The nanobody described here covers a patch of type-1 glutamine synthetase 1 (glnA1) from Dictyostelium discoideum where a helical surface meets a β-strand. The helical part mixes a tyrosine and leucines with acidic side chains, while the strand offers both side chains and backbone groups. All structures and binding outcomes are computed predictions, untested by experiment.

Target sequence: PRNSLQRAIDRLKNKFGISLKGSFEEEFYLIKKGDNNNSSVASLLNSIEKLDHGTFANYHSLDCYGDILEKITNALEEQGLPIEQLLSESGSGQFEITIDYTDIMEACDRHIIVRQTINSIASYNGYIATFIPKPFDGLVGSGCHAHLSLWDTNDSNLTPDANGECGLSLVNQFFIGGLLKHSKSLTALFNTTPNSYKRLKPFYWSGCNVSWGLDNKESFIRIPSSPFSATDGCSNFEIKTIDHTSNPYLAMAGIIHAGFDGIENSIAPPPPTSLFDQSVLNNQLIPSNFEDAIQSLKENHYLCENIGNDISNAFIHVKLAENKILKELSDDDQILKLLELF

Starting nanobody: QLQLVESGGGLVQAGGSLRLSCTASGFTWTMGWFRQGPGKEREFVASISRSGGYTYYADSVKGRFTISRDNAKNTLYLQMNSLKSEDTAVYYCAASLFYWARGRLLTSEGDYDFWGKGTRVTVSS

A model of the two together, with the target as the first chain:
Amino acid sequence: PRNSLQRAIDRLKNKFGISLKGSFEEEFYLIKKGDNNNSSVASLLNSIEKLDHGTFANYHSLDCYGDILEKITNALEEQGLPIEQLLSESGSGQFEITIDYTDIMEACDRHIIVRQTINSIASYNGYIATFIPKPFDGLVGSGCHAHLSLWDTNDSNLTPDANGECGLSLVNQFFIGGLLKHSKSLTALFNTTPNSYKRLKPFYWSGCNVSWGLDNKESFIRIPSSPFSATDGCSNFEIKTIDHTSNPYLAMAGIIHAGFDGIENSIAPPPPTSLFDQSVLNNQLIPSNFEDAIQSLKENHYLCENIGNDISNAFIHVKLAENKILKELSDDDQILKLLELF
Amino acid sequence: QLQLVESGGGLVQAGGSLRLSCTASGFTWTMGWFRQGPGKEREFVASISRSGGYTYYADSVKGRFTISRDNAKNTLYLQMNSLKSEDTAVYYCAASLFYWARGRLLTSEGDYDFWGKGTRVTVSS
């Protein structure tokens, strides 16, 4: 999979002189280990500290978890991983760590190290860190959002254009057009378990609409604005659906080949949407289950061939087998099984 | 609710030294000192990361003031040396919910979520 990403990177660079930079927003829960080994979903929920959603809810979470978060951040900094942001998210015991953006291969390598570090430090200190997309029905899901931008051979950011739609350059709009064209197939690479699809619901801010737009949290592609977007354009775009069940190298290889198709064939995205446009919010969705997503990928010979047919076939075979096993379990047993994996 | 309580203010002669303290009631990421002189708007003085590895000072105090913290005691310090009459102000302790990211300075009032009531420093000539 890492070699497949390198080929995708080289393909984009060789044909168009474009390189991709990015970072991941790492969302996870910290669960205190109990005296009873945390062997049921109910016991896991009882171990999470309840948070109020008021203005100072973030401080209560910080006060309760500050020591473990400090150990995690110290370990990340000691490994040379420059932390951009650490937040308390809206779920009880849920946090987000974002590493500074960099060349996309390194960003994927950093993503692996961040997850390993969080898991190891949590475990050593009496916690379970979990990246399961929807571990608790009553709490917010955990995503792994990717922020991406396109750069030229002179290390200039090609993504912004203040005169372009949503503040984006034409080349970036074509990249997005390709992403939207392939969005259903990419979902199989991004969201690889039945649990993933419990998070991917309309109105959950998960990005399950096949659309794009400025600050649109319901779109597959969100364009983040800044105070300078009107004068400078928007510096990056965000893919919201990715979760931690994905292989980052394979997911990103798919993204690059999809965007390549968009640029090569000048595929314009549809008009952008906003949260206030009800008719667009209900138009087209990504697949609602893994079987439909994987079927779309199977039929997408362009993506499968460019990623590598042997790699794509192996991915499809393994993930279908894993999904069959998981679907035979009760919802609670699925969560307990996924704790072993994510 | 995080509470911040300053102490150590008082009257001191120009050229003298004074050490301010601020005790926090719980865990804090970035902390800082601000001050408000007579007839002036509140201004940034210094900031420090949780680890103490990153500090930043306003130009007007650089070289004379030292910010430090003792996380075991939840206490922030400001050592003020070579004091001038311009240093006369109410000094405020501040704390932020934000982790100090590399290359980012928390120098604006809006970067801080919690404030103490202040301690008065008067520098006589």

Numbering runs sequentially along each chain and follows no antibody scheme. Initially, binder Leu2, Leu97 and Phe114 gather around target Tyr59. Binder Phe27 and Trp29 lie against the helical surface, and binder Arg50 pairs with target Glu70. Binder Tyr99 and Ala101 reach the strand. Each variant is built on, and compared with, the best design so far, called the template.

For the p.Phe114Met variant, the interface is predicted to be weaker. Binder Phe114 rests against target Tyr59, whereas the methionine variant cannot be placed reliably on the target. A flexible chain may be a poor substitute for the ring in this background. The template is unchanged.

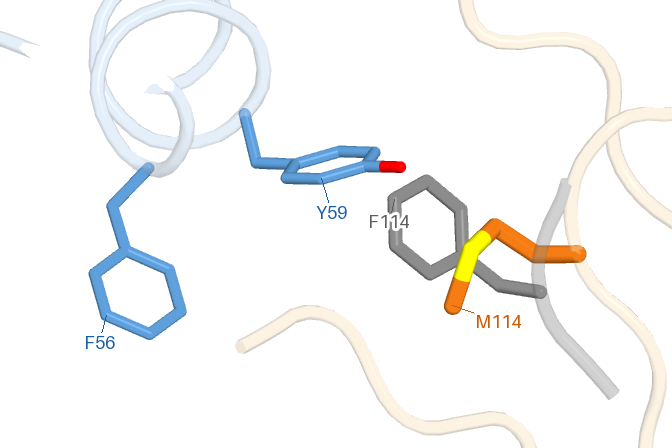
The p.Phe114Met site, with the old side chain in gray, the new one in orange, and target Phe56 and Tyr59 in blue. The close-ups each come from a single predicted structure, whose polar contacts are dashed; the text counts only contacts that most of the models share.

The binder bearing p.Phe98Ile is expected to hold the target better than the template does. Neither the aromatic ring nor the smaller, β-branched isoleucine makes a persistent contact with the target, so the contacts do not explain the gain. Ile98 is carried forward.

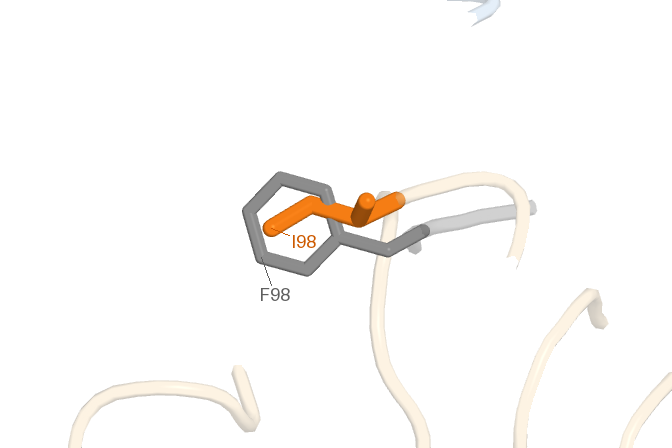
The p.Phe98Ile site, with no target residue near enough to draw.

With Ile98 present, the predicted affinity conferred by p.Phe114Met roughly equals that of the template. Methionine gives up the ring's contact with target Tyr59. Elsewhere, the backbone of binder Gly26 gains a hydrogen bond to that tyrosine, binder Leu97 reaches target Ala57 and Leu62, and binder Phe27 loses its backbone bond to target Asp63. These adjustments may offset the missing ring, illustrating how a change can depend on its background. The template retains Phe114.

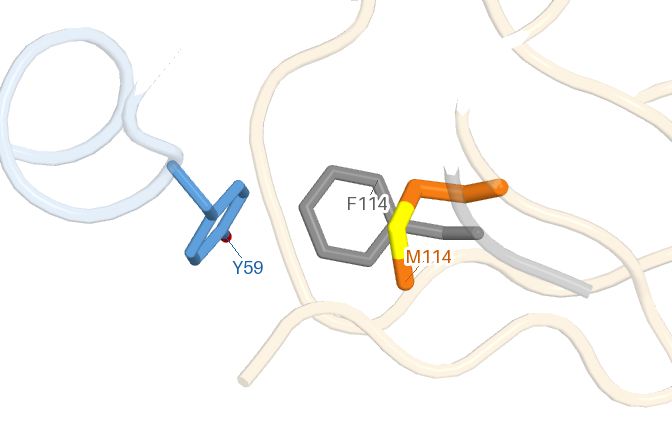
The p.Phe114Met change beside target Tyr59.

Set against the template, p.Phe27Met is computed to bind far worse. Binder Phe27 lays its ring over target Leu62, Gly66 and Glu70, while its backbone hydrogen-bonds to Tyr59 and Asp63. Methionine yields no dependable binding arrangement. A glycine leaves a hollow on a helix, which a flat ring plausibly covers better than a flexible chain. Phe27 stays.

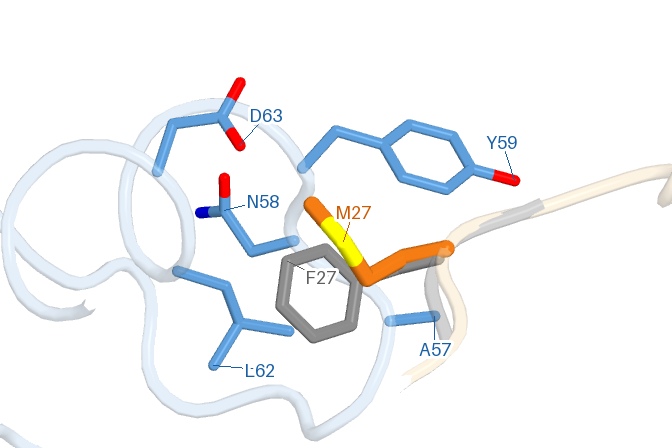
The p.Phe27Met site near target Ala57, Asn58, Tyr59, Leu62 and Asp63, with the old binder overlaid on the new pose.

The p.Arg50Thr variant is predicted to bind much less strongly. Binder Arg50 lies against target Glu70 and forms a salt bridge with it. With threonine, the binder's position becomes uncertain, probably because a short, neutral side chain supplies neither the reach nor the charge. Arg50 is retained.

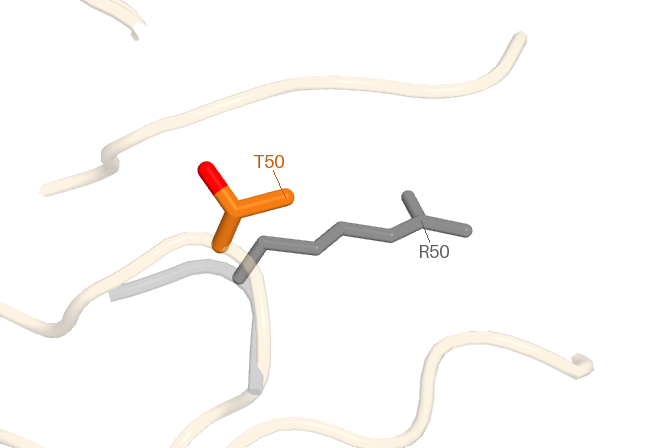
The p.Arg50Thr site, with the old binder overlaid on the new pose and no target residue near enough to draw.

For the variant combining p.Leu97Asp and p.Ala101Asn, the modelled interface is far weaker. In the template, binder Leu97 touches target Tyr59 and binder Ala101 touches target Glu84; the variant has no reliable placement. A carboxylate may be unwelcome at a hydrophobic contact, or asparagine may crowd the strand, but the two effects cannot be separated. Neither change is kept.

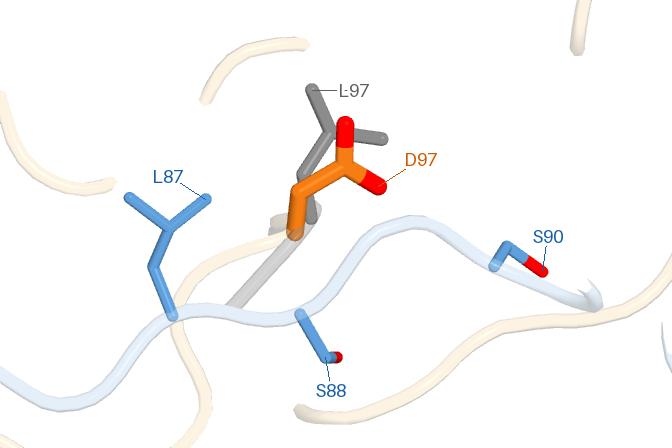
The p.Leu97Asp site near target Leu87, Ser88 and Ser90, with the old binder overlaid on the new pose.

The binder bearing p.Leu97Ile and p.Ala101Gly is predicted to hold the target far better than the template does. Ile97 keeps the contact with target Tyr59 and also meets Leu62. Gly101 replaces alanine's packing against target Glu84 with a hydrogen bond between the two backbones, and binder Ile98 now contacts target Leu87. Glycine may let the loop approach the strand more closely, although neither change can be credited alone. Both enter the template.

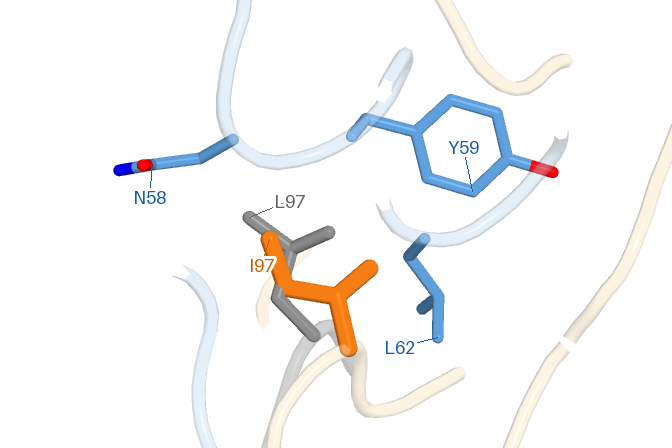
The p.Leu97Ile change beside target Asn58, Tyr59 and Leu62.

The computed affinity conferred by p.Tyr99Arg falls far below that of the template. Binder Tyr99 nestles against target Thr73, Ile83 and Leu86, hydrogen-bonds to Glu77, and pairs its backbone with that of Leu86. Arginine gives no trustworthy model of the complex. Although its charge might seem suited to target Glu77, it probably cannot reproduce the ring's fit between helix and strand. Tyr99 stays.

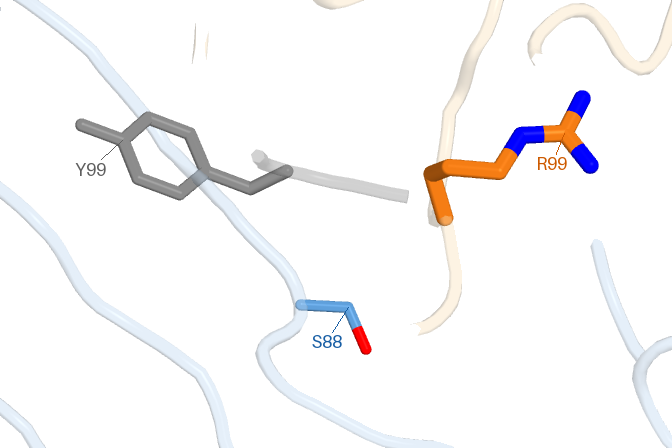
The p.Tyr99Arg site near target Ser88, with the old binder overlaid on the new pose.

Compared with the template, p.Ile97Thr is about equivalent in predicted binding. Threonine preserves the contacts with target Tyr59 and Leu62, although binder Phe114 loses touch with Tyr59. Both isoleucine and threonine are β-branched, suggesting that this site tolerates a neutral polar group of suitable shape. The template keeps Ile97.

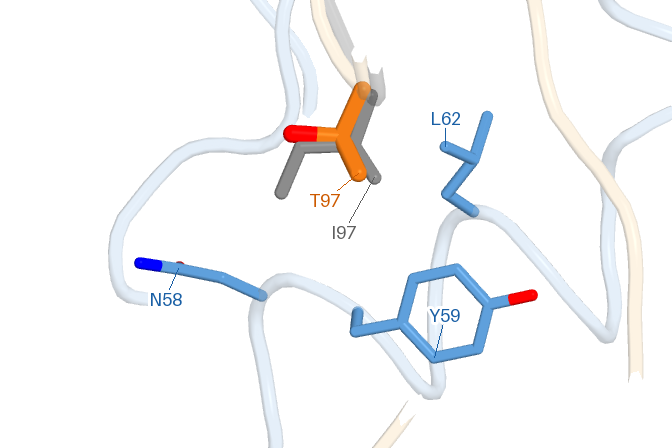
The p.Ile97Thr change beside target Asn58, Tyr59 and Leu62.

The p.Trp100Tyr variant is expected to bind slightly more strongly. Either ring rests on target Gln85, but with tyrosine, binder Gly101 gains a backbone hydrogen bond to the backbone of target Ile83. The smaller ring may let the neighbouring main chain settle closer. Tyr100 is carried forward.

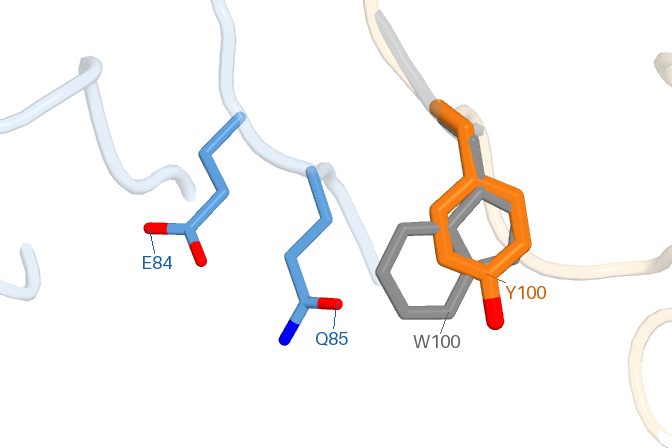
The p.Trp100Tyr change beside target Glu84 and Gln85.

For the p.Phe27His variant, the predicted interface is weaker. Histidine retains the backbone bonds to target Tyr59 and Asp63, still covers Leu62 and Gly66, and adds a hydrogen bond to the Gly66 backbone. Binder Ile97 gains contact with target Asn58, while binder Arg102 loses target Glu77. These contacts do not readily explain the decline; burying a more polar ring may cost more than the new bond repays. Phe27 remains.

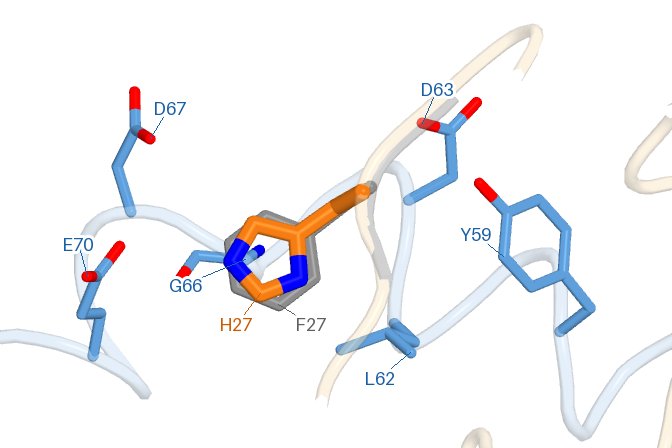
The p.Phe27His change among target Tyr59, Leu62, Asp63, Gly66, Asp67 and Glu70.

The binder bearing p.Gly101Val is modelled to hold the target far less well than the template does. Valine touches target Glu77 and Ile83 but forfeits glycine's backbone bonds to Ile83 and Glu84. Other contacts shift: binder Ile98 moves from target Leu87 to Gln85, and binder Tyr99 loses target Ile83. Gains elsewhere, including a bond from binder Arg102 to the backbone of target Gly80, do not compensate. The branched side chain probably holds the backbones apart, and Gly101 is retained.

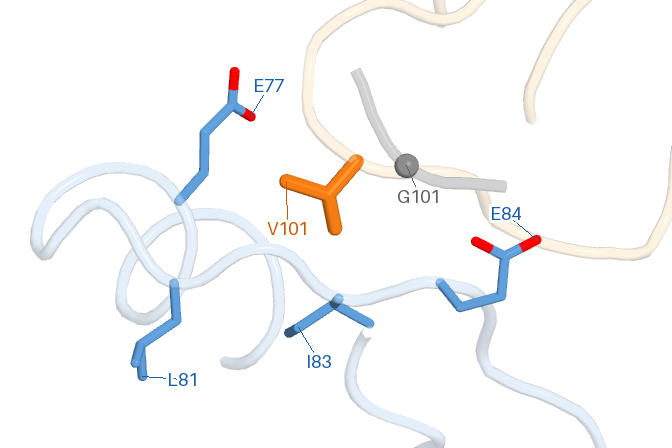
The p.Gly101Val change among target Glu77, Leu81, Ile83 and Glu84.

The predicted affinity conferred by p.Phe27Trp together with p.Arg102Gly roughly matches that of the template. Trp27 keeps phenylalanine's contacts, reaches target Glu70 and hydrogen-bonds to Asp67. Where binder Arg102 leans on target Glu77, glycine only grazes Glu77 and Ile83. A gain at one site may cancel a loss at the other, or both changes may be neutral. Neither is adopted.

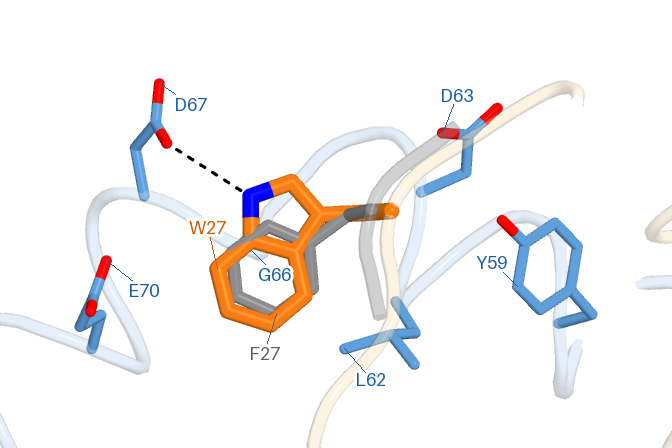
The p.Phe27Trp change among target Tyr59, Leu62, Asp63, Gly66, Asp67 and Glu70.

Relative to the template, p.Phe27Gln is computed to bind worse. Glutamine touches target Leu62 and Asp63 and keeps the backbone bond to Asp63, but loses the bond to Tyr59 and the contact with Gly66. Binder Gln1 and Arg50 gain hydrogen bonds, yet binder Gln1, Leu2 and Arg50 lose their packing against target Phe56, Tyr59 and Glu70, respectively. This again suggests that the site prefers a large, mostly nonpolar ring. The template is unchanged.

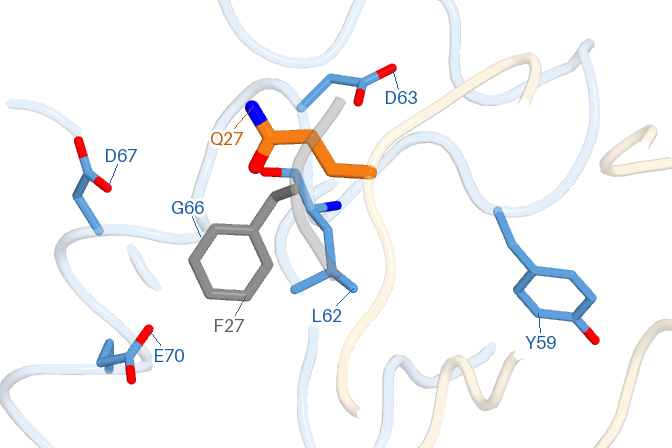
The p.Phe27Gln change among target Tyr59, Leu62, Asp63, Gly66, Asp67 and Glu70.

The best design of the series carries p.Leu97Ile, p.Phe98Ile, p.Trp100Tyr and p.Ala101Gly. Its interface is modelled with confidence, and it is predicted to bind far better than the starting nanobody.

Final sequence: QLQLVESGGGLVQAGGSLRLSCTASGFTWTMGWFRQGPGKEREFVASISRSGGYTYYADSVKGRFTISRDNAKNTLYLQMNSLKSEDTAVYYCAASIIYYGRGRLLTSEGDYDFWGKGTRVTVSS

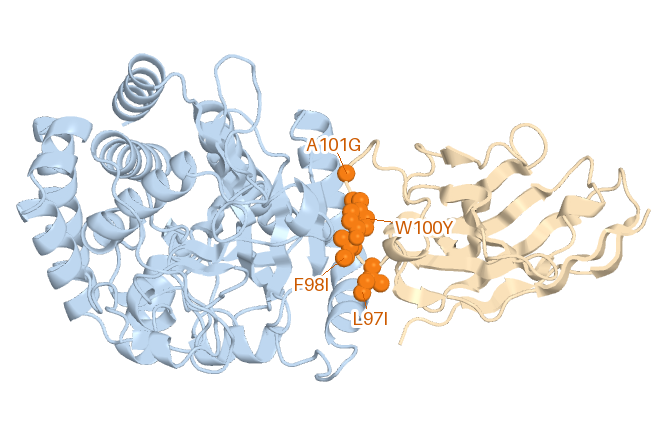
The whole final complex, with the target in pale blue, the binder in pale orange, and side chains that differ from the start as orange spheres.

Against the helical surface, the predictions favor a hydrophobic aromatic ring at binder position 27, covering target Leu62 and Gly66, and arginine at position 50, paired with target Glu70. Binder Trp29 adds packing nearby, though no variant tests it. Binder position 97 suits an uncharged, β-branched residue against target Tyr59 and Leu62, and phenylalanine is the safer choice at binder position 114.

Along the strand, they favor a binder loop with isoleucine at 98, tyrosine at 99 bridging helix and strand, and, by a slight margin, tyrosine over tryptophan at 100. Glycine at 101 appears to permit backbone pairing with target Ile83 and Glu84.

The predictions disfavor methionine, histidine or glutamine at binder position 27, threonine at 50, arginine at 99, valine at 101, and Asp97 combined with Asn101. On this surface, added polar contacts seem less valuable than well-fitted rings, the salt bridge and a close approach between backbones.